Researcher: The target is a plasmid stabilization protein from Rhodobacterales.

Target sequence: MAQRLIWSDRALDDLEEIVSYIEKDSPLYARNVARKMFARAEALIGQPGQGRCVPEYDGDKDVREVFVHRWRLIYAVYPDHIRIAAVIHGARLMENVKPL

Starting nanobody, numbered sequentially along the chain: EVQLVESGGGLVQPGGSLRLSCAASGFLMQYRYMSWVRQAPGKGLEWIGRIDYNDDIKYNPSLKSLVTISRDNSKNTLYLQMNSLRAEDTATYYCARSNEIDRGYDGPREGLAYWGQGTTVTVSS

This is the structural model for those sequences.
């Protein structure tokens, strides 16, 4: 089972963009969303298979997603770690997520 | 766009105290691992410590009693408080941001991709 959790630079940039957008209207809600994103990712460590496979992904890696509110938390499962690759709006596709 | 600017260095007498600041722009430091690192003249880099997004701090054990790391997220600024300074603390002090976050890794130096230009502390009688 994966024991390490890595947040990619891209995923952290995504999170900052989301938080900055929300913060314009509600700083408290923005902090709550950020907290939930980190907590959701932590919950994957013991159970990396809980997310569904990303339907539009056609590669050979184990790429999955879970949701936090309307955002997709996209992650790849490796033998020794989980890598959070991106955080995107539920209406968007992952076509520009790199690297996995 | 990512910039880190250290300040607060200078000449201080042995036994004195100094607080260094690191102002960040181009990102929100509260959601990143931030580190202080120093380099004495003619020596290698020595990691001082790191603050994570939960405000949990890990210190180099050999420096733990001498320094305190803190962060003011509203000012996007990281601080290093140093007390009881000695000549051996003479160094250039850098603030650095991790490129990625590795929750399972306790080590200090992997993934420090963004660095400031440093601020120099000289401890001399």
């Amino acid at each position: 089972m994966a024991q390490r959790l890595i947040w990619s630079d891209r995923a952290l940039d995504d999170l900052e963009e989301i938080v900055s957008y929300i913060e314009k209207d509600s700083p408290l809600y923005a902090r709550n969303v950020a907290r939930k994103m980190f907590a959701r990712a932590e919950a994957l460590i013991g159970q990396p298979g809980q997310g569904r496979c990303v339907p539009e992904y056609d590669g050979d890696k184990d790429v999955r997603e879970v949701f936090v509110h309307r955002w997709r938390l996209i992650y790849a499962v490796y033998p020794d770690h989980i890598r959070i690759a991106a955080v995107i709006h539920g209406a968007r596709l992952m076509e520009n997520v790199k690297p996995l | 766009e990512v910039q880190l600017v250290e300040s607060g260095g200078g000449l201080v007498q042995p036994g004195g105290s100094l607080r260094l600041s690191c102002a960040a722009s181009g990102f929100l430091m509260q959601y990143r691992y931030m580190s202080w690192v120093r380099q004495a003249p003619g020596k290698g880099l020595e990691w001082i410590g790191r603050i994570d997004y939960n405000d949990d701090i890990k210190y180099n054990p050999s420096l733990k009693s001498l320094v305190t790391i803190s962060r003011d997220n509203s000012k996007n600024t990281l601080y290093l408080q140093m007390n009881s300074l000695r000549a051996e603390d003479t160094a250039t002090y850098y603030c650095a941001r991790s490129n990625e976050i590795d929750r399972g890794y306790d080590g200090p130096r992997e993934g420090l991709a963004y660095w400031g230009q440093g601020t120099t502390v000289t401890v001399s009688s």

Modeller: Every structure and binding outcome here is computed rather than measured.

Researcher: What does the binder mutation R32T, in CDR1, do?

Modeller: It weakens predicted binding. R32 forms salt bridges with the target's D9, D13 and E16 and rests against L12, all on one helix. Threonine is short and uncharged, and only grazes target F38. The binder shifts, and new contacts through its Y33 and Y53 apparently cannot compensate. The start remains the running best.

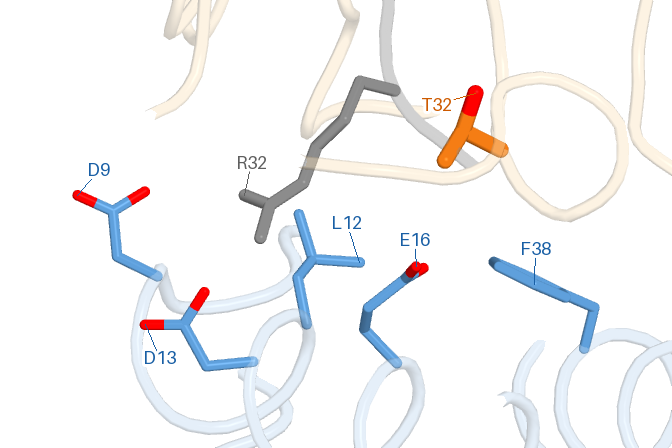
R32T with target D9, L12, D13, E16 and F38, showing the old side chain in gray, the new in orange and target residues in blue. Throughout, dashed lines are the polar contacts of just the one model drawn; the description keeps to bonds found in a majority of the models.

Researcher: How about Y53R in CDR2, with E100R and R103S in CDR3?

Modeller: Predicted binding is far weaker, with no reliable placement of the binder. Originally, Y53 lies against target F38, while E100 and R103 pair with target R83 and E42, respectively. Putting a positive charge near R83 may hurt, but this trial cannot separate the mutations.

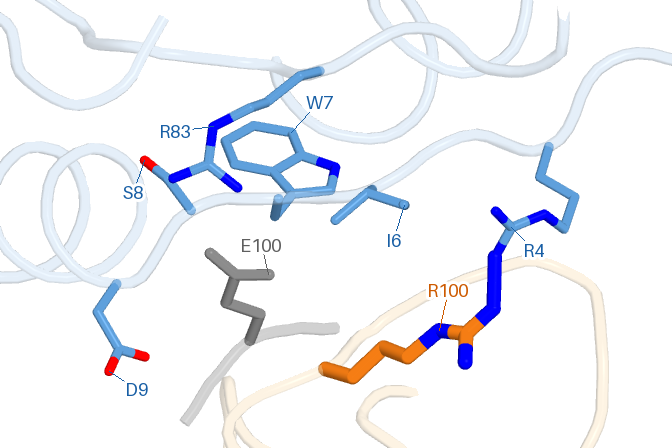
E100R with target I6, S8 and R83.

Researcher: And F27Y and Y31P in CDR1, together with E100K?

Modeller: That also gives much weaker predicted binding, and the pose is uncertain. F27 only brushes target E16, but Y31 covers a hydrophobic patch formed by target V19, A34 and F38. Proline could uncover that patch or bend the loop, and lysine reverses the charge facing target R83. Any of these might contribute.

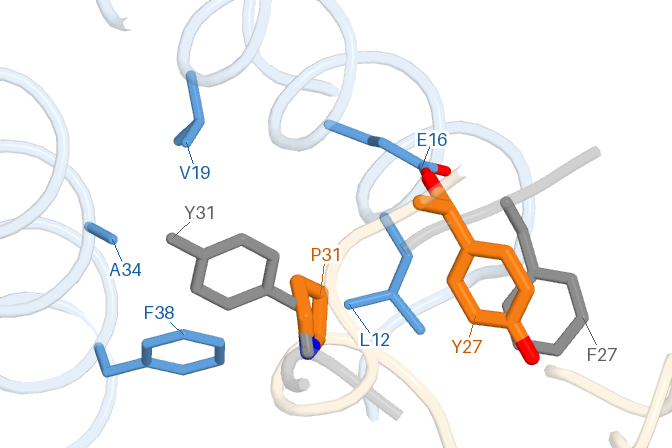
Y31P and F27Y with target E16, V19, A34 and F38.

Researcher: What happens with R103Y alone?

Modeller: Predicted binding is about the same, so the mutation is not kept. The salt bridge to target E42 goes, but tyrosine preserves the backbone hydrogen bond to target L5 and lies against L5, W7 and E42. Binder Y53 also gains a hydrogen bond to E42.

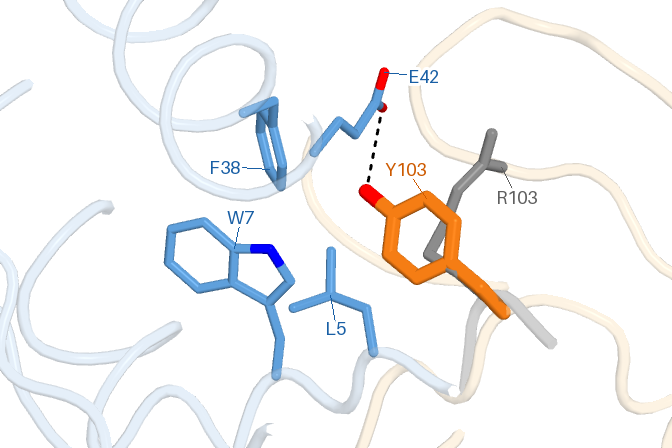
R103Y with target L5, W7, F38 and E42.

Researcher: Suppose Y31L comes with N99M and D102L in CDR3.

Modeller: The result is weaker predicted binding. Leucine at 31 still reaches the hydrophobic patch, but CDR3 loosens: position 99 leaves target D9, and position 102 gives up its salt bridge to target R4 and its packing against I6. The unchanged binder residue I101 also loses its backbone hydrogen bond to target W7 and its contact with L12. These losses plausibly outweigh the gains elsewhere, though no single mutation can be blamed.

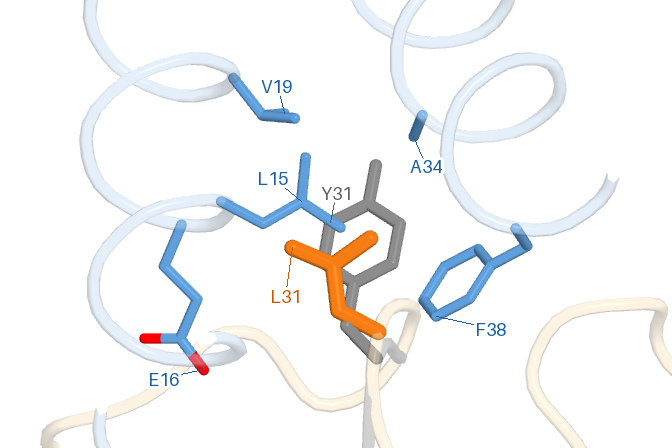
Y31L with target L15, E16, V19 and F38.

Researcher: What about L28R in CDR1, plus N99R and R103Y?

Modeller: Predicted binding hardly moves. Arginine at 28 adds a hydrogen bond to target S20 and a salt bridge to E23, position 99 still touches target D9, and position 103 trades its salt bridge with target E42 for packing. Gains and losses may cancel, and the start stays the running best.

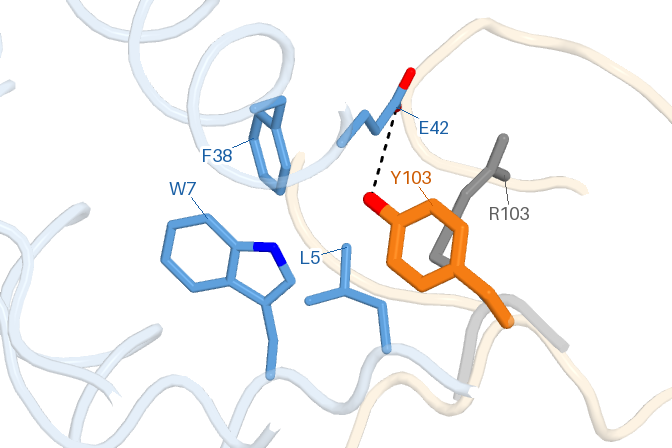
R103Y with target L5, W7, F38 and E42.

Researcher: How do Y31I, R32H and Y53L fare together?

Modeller: They make predicted binding weaker, and leave no trustworthy pose to inspect. The binder gives up both aromatic rings that meet target F38. Histidine, shorter than arginine and mostly neutral, is also probably a poor partner for the target's acidic cluster.

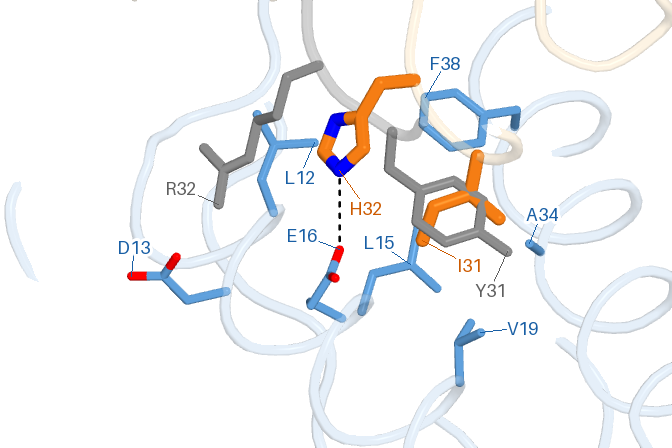
Y31I and R32H with target D13, E16, V19 and F38.

Researcher: And L28Y by itself?

Modeller: Predicted binding is stronger. Leucine touches target E16 and hydrogen-bonds to it through the backbone. Tyrosine keeps that, extends along the target helix to V19 and E23, and hydrogen-bonds to E23. A ring with a polar tip seems well suited to this partly greasy, partly charged surface. Elsewhere, binder Y53 gains a hydrogen bond to target E42, and binder I101 meets target W7. L28Y joins the running best.

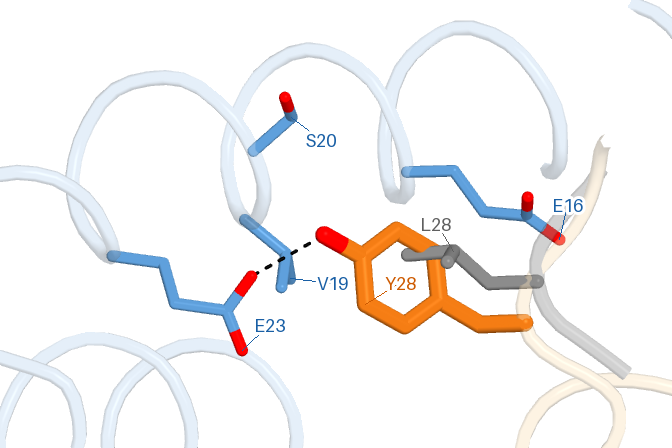
L28Y with target E16, V19, S20 and E23.

Researcher: On that background, what does Y31R do?

Modeller: Predicted binding becomes far weaker, and the binder has no dependable position. The likely cause is that a charged side chain replaces the ring covering target V19, A34 and F38. The target's own R31 and R35 are nearby and could add repulsion.

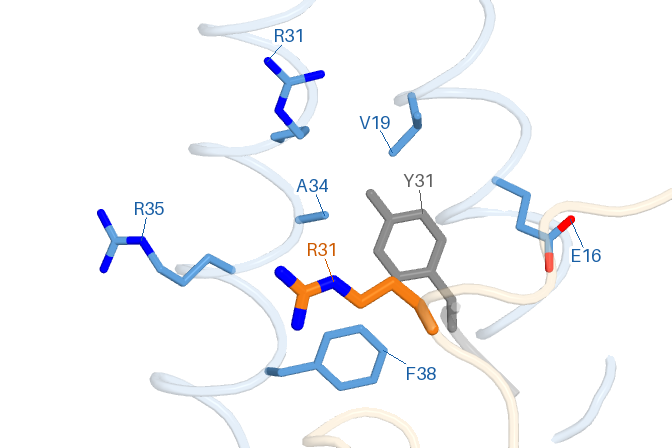
Binder Y31R overlaid on the earlier pose, with target V19, R31, A34, R35 and F38.

Researcher: What if R103G removes that side chain altogether?

Modeller: There is little change in predicted binding. Glycine loses the salt bridge to target E42 and the packing against L5 and E42, yet retains the backbone hydrogen bond to L5. This suggests that the main chain matters more here than the side chain. The running best keeps arginine.

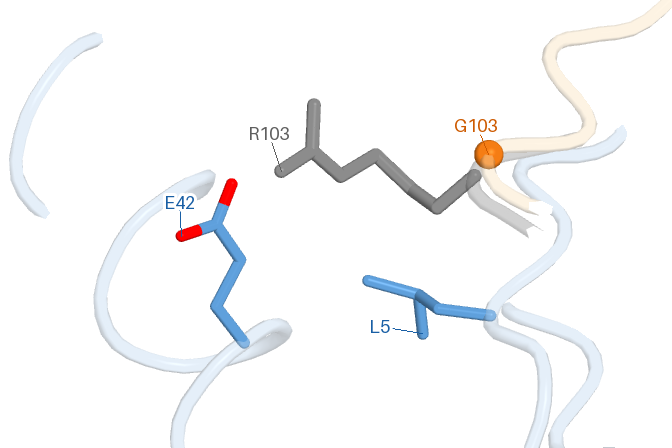
R103G with target L5 and E42.

Researcher: How does R32T behave now that Y28 is present?

Modeller: It leaves predicted binding much weaker than the running best, this time without a credible pose. Y28 apparently cannot make up for removing the salt bridges to target D9, D13 and E16.

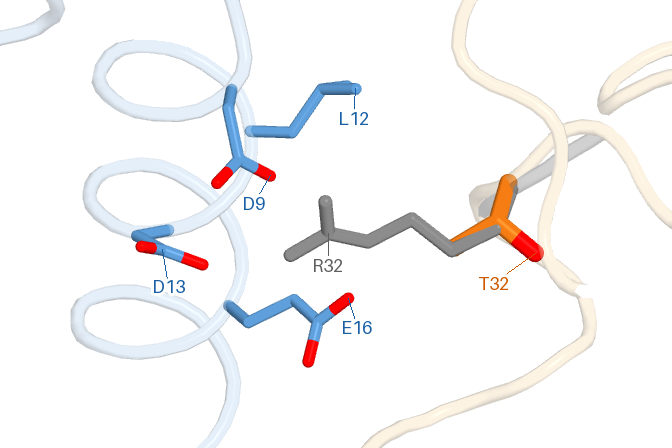
R32T overlaid on the earlier pose, with target D9, L12, D13 and E16.

Researcher: And R32D?

Modeller: Far weaker predicted binding follows, with the placement again unresolved. In the earlier pose, aspartate would bring a negative charge toward the target's acidic cluster, presumably turning attraction into repulsion.

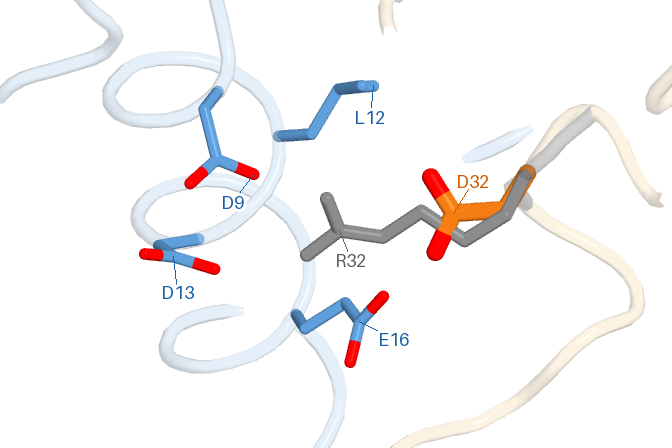
R32D overlaid on the earlier pose, with target D9, L12, D13 and E16.

Researcher: What comes of Y53M?

Modeller: Predicted binding holds about level. Methionine still leans on target F38, although the hydrogen bond to E42 is gone. Binder N99 gains a backbone hydrogen bond to target D9, while binder I101 loses its packing against target W7. Hydrophobic contact may be enough at 53, but the mutation is not carried forward.

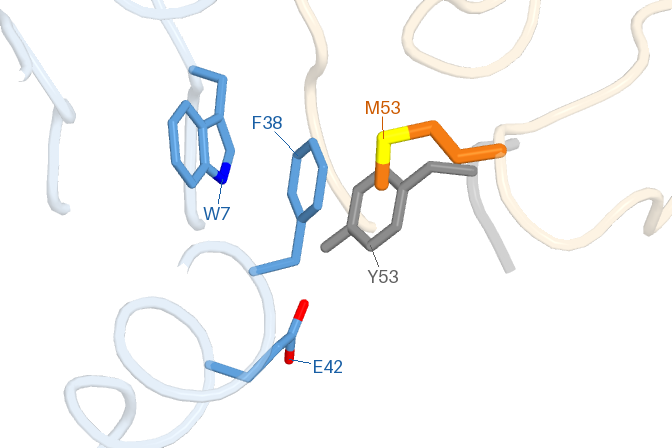
Y53M with target W7, F38 and E42.

Researcher: What does R32E give?

Modeller: Much weaker predicted binding, and no pose to rely on. Glutamate reaches farther than aspartate but has the same charge. Taken with the threonine trials, this points to a need for arginine's positive charge, and perhaps its length.

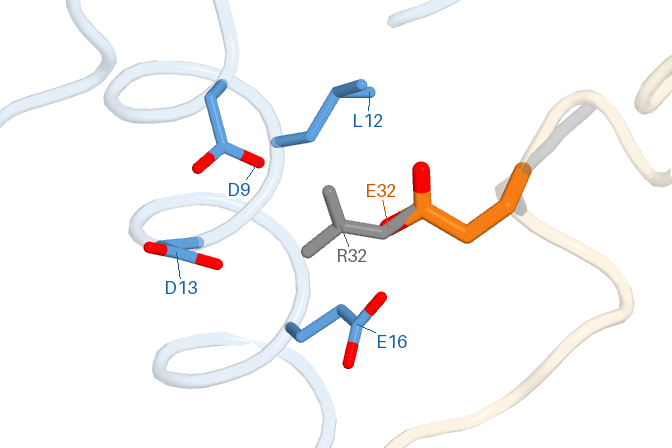
R32E overlaid on the earlier pose, with target D9, L12, D13 and E16.

Researcher: How about combining F27E, Y31I and R103Y?

Modeller: Predicted binding is essentially unchanged, so none is kept. Isoleucine at 31 sits against target L15, E16, V19 and F38, suggesting that another hydrophobic residue can serve there. Tyrosine at 103 replaces the salt bridge to target E42 with a hydrogen bond. Glutamate at 27 puts a like charge near target E16, and binder Y28 loses its backbone hydrogen bond to that residue, so opposing effects may be hidden in the total.

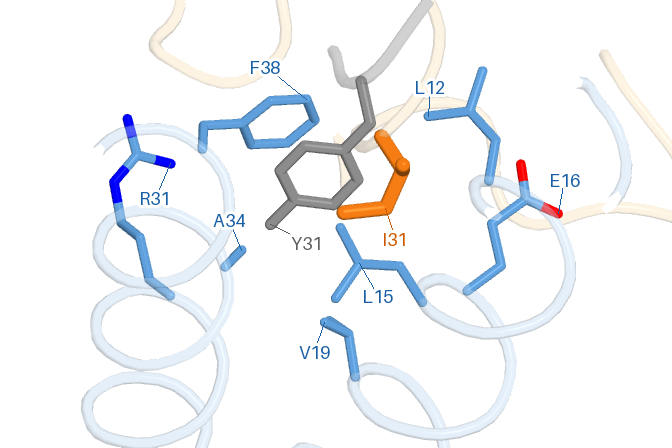
Y31I with target L15, E16, V19 and F38.

Researcher: What is the effect of D52E, in CDR2?

Modeller: It strengthens predicted binding and enters the running best. Neither aspartate nor the longer glutamate makes lasting contact with the target, so the contacts do not explain the gain.

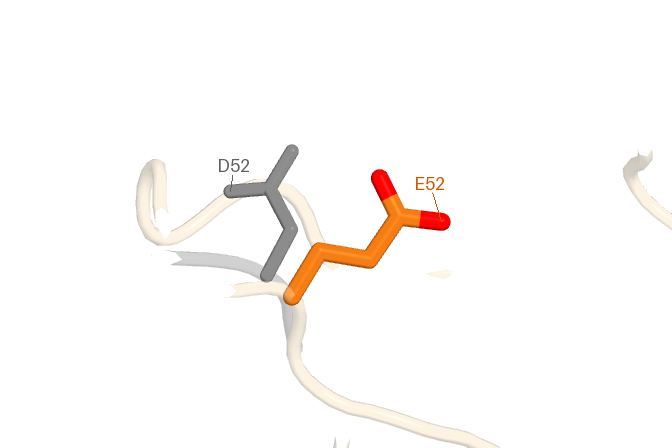
D52E, with no target residue near enough to draw.

Researcher: And Q30E in CDR1, with S98A and R103K in CDR3?

Modeller: Predicted binding comes out stronger, and all three are carried forward. Lysine preserves arginine's backbone hydrogen bond to target L5, its salt bridge to E42 and its packing against both. Position 98 has no steady target contact before or after. Glutamate at 30 newly grazes target R31, which might offer some attraction, but the contacts change too little to say which mutation helps.

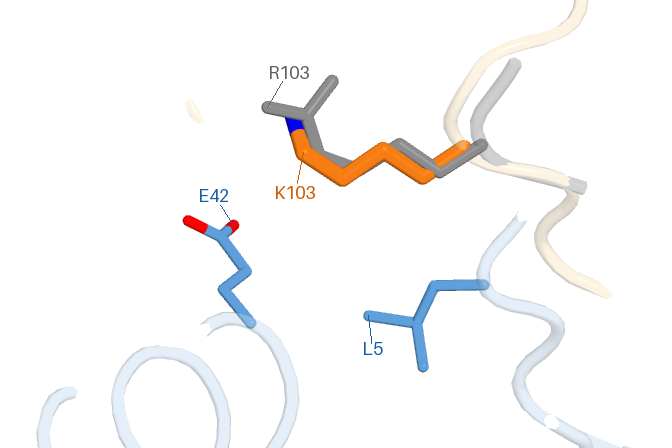
R103K with target L5 and E42.

Researcher: What about the neighboring CDR3 mutations N99K, E100N and I101Y?

Modeller: Together they make predicted binding far weaker. Position 99 is marginal either way. Asparagine at 100 still touches target I6 but loses S8 and the salt bridge to R83. Tyrosine at 101 keeps the backbone hydrogen bond to target W7, yet meets F38 in place of L12, and binder Y53 loses its hydrogen bond to target E42. The missing charge pair and the bulkier ring are both plausible causes.

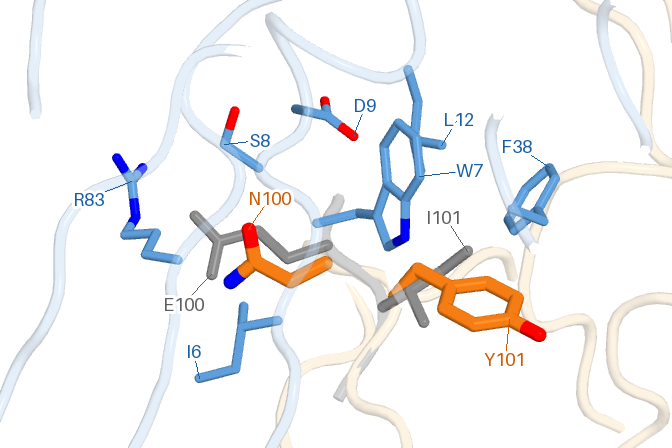
I101Y and E100N with target I6, W7, L12, F38 and R83.

Researcher: What happens with Y31D, R32E and D102G?

Modeller: Predicted binding is much weaker, and the binder cannot be placed with confidence. In the earlier pose, these mutations would put a charge on the hydrophobic patch, set an acid against the acidic cluster and remove the salt bridge to target R4. R32E is very damaging alone, so this trial says little about the other two.

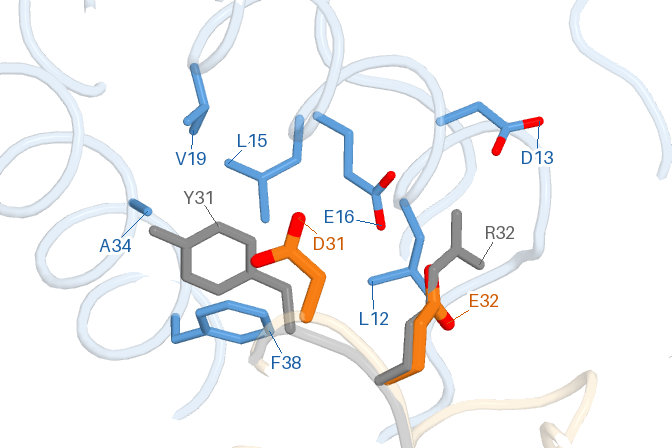
Y31D and R32E overlaid on the earlier pose, with target D13, E16, V19 and F38.

Researcher: Which design is best overall?

Modeller: The one carrying L28Y, Q30E, D52E, S98A and R103K. Its predicted binding is far stronger than the start's, and its interface is modelled with confidence.

Final sequence: EVQLVESGGGLVQPGGSLRLSCAASGFYMEYRYMSWVRQAPGKGLEWIGRIEYNDDIKYNPSLKSLVTISRDNSKNTLYLQMNSLRAEDTATYYCARANEIDKGYDGPREGLAYWGQGTTVTVSS

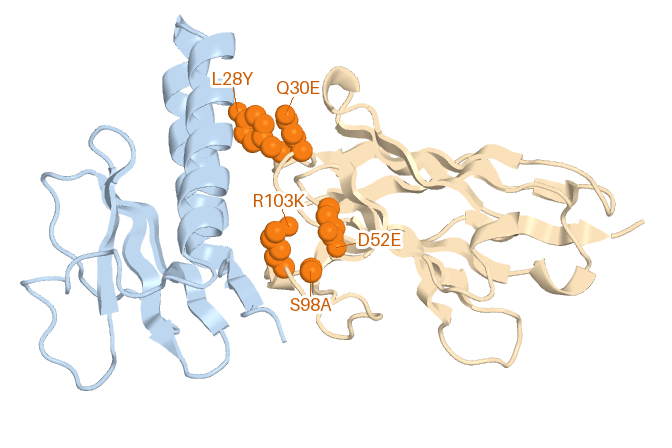
The whole final complex, with the target in pale blue, the binder in pale orange and side chains that differ from the start as orange spheres.

Researcher: So what does this target want from a binder?

Modeller: The predictions favor a CDR1 that matches the target's helical face. That means arginine at binder position 32 for target D9, D13 and E16, a sizeable hydrophobic side chain at 31 for target L15, V19 and F38, and tyrosine at 28 reaching target V19 and E23. Binder R97 also pairs with target D9, and either tyrosine or methionine at 53 can cover target F38.

They also favor a CDR3 lying along the target's strand, with backbone hydrogen bonds from binder 101 and 103 to target W7 and L5. The best design has isoleucine at 101, flanked by acids at 100 and 102 that pair with target R83 and R4, though the evidence for these comes only from combined mutations. The side chain at 103 can vary widely, and glutamate is preferred to aspartate at 52 for reasons that remain unclear.

The predictions argue against threonine or an acid at binder position 32, a charge at 31, and combinations that strip the acids from CDR3 or loosen its backbone pairing with the target.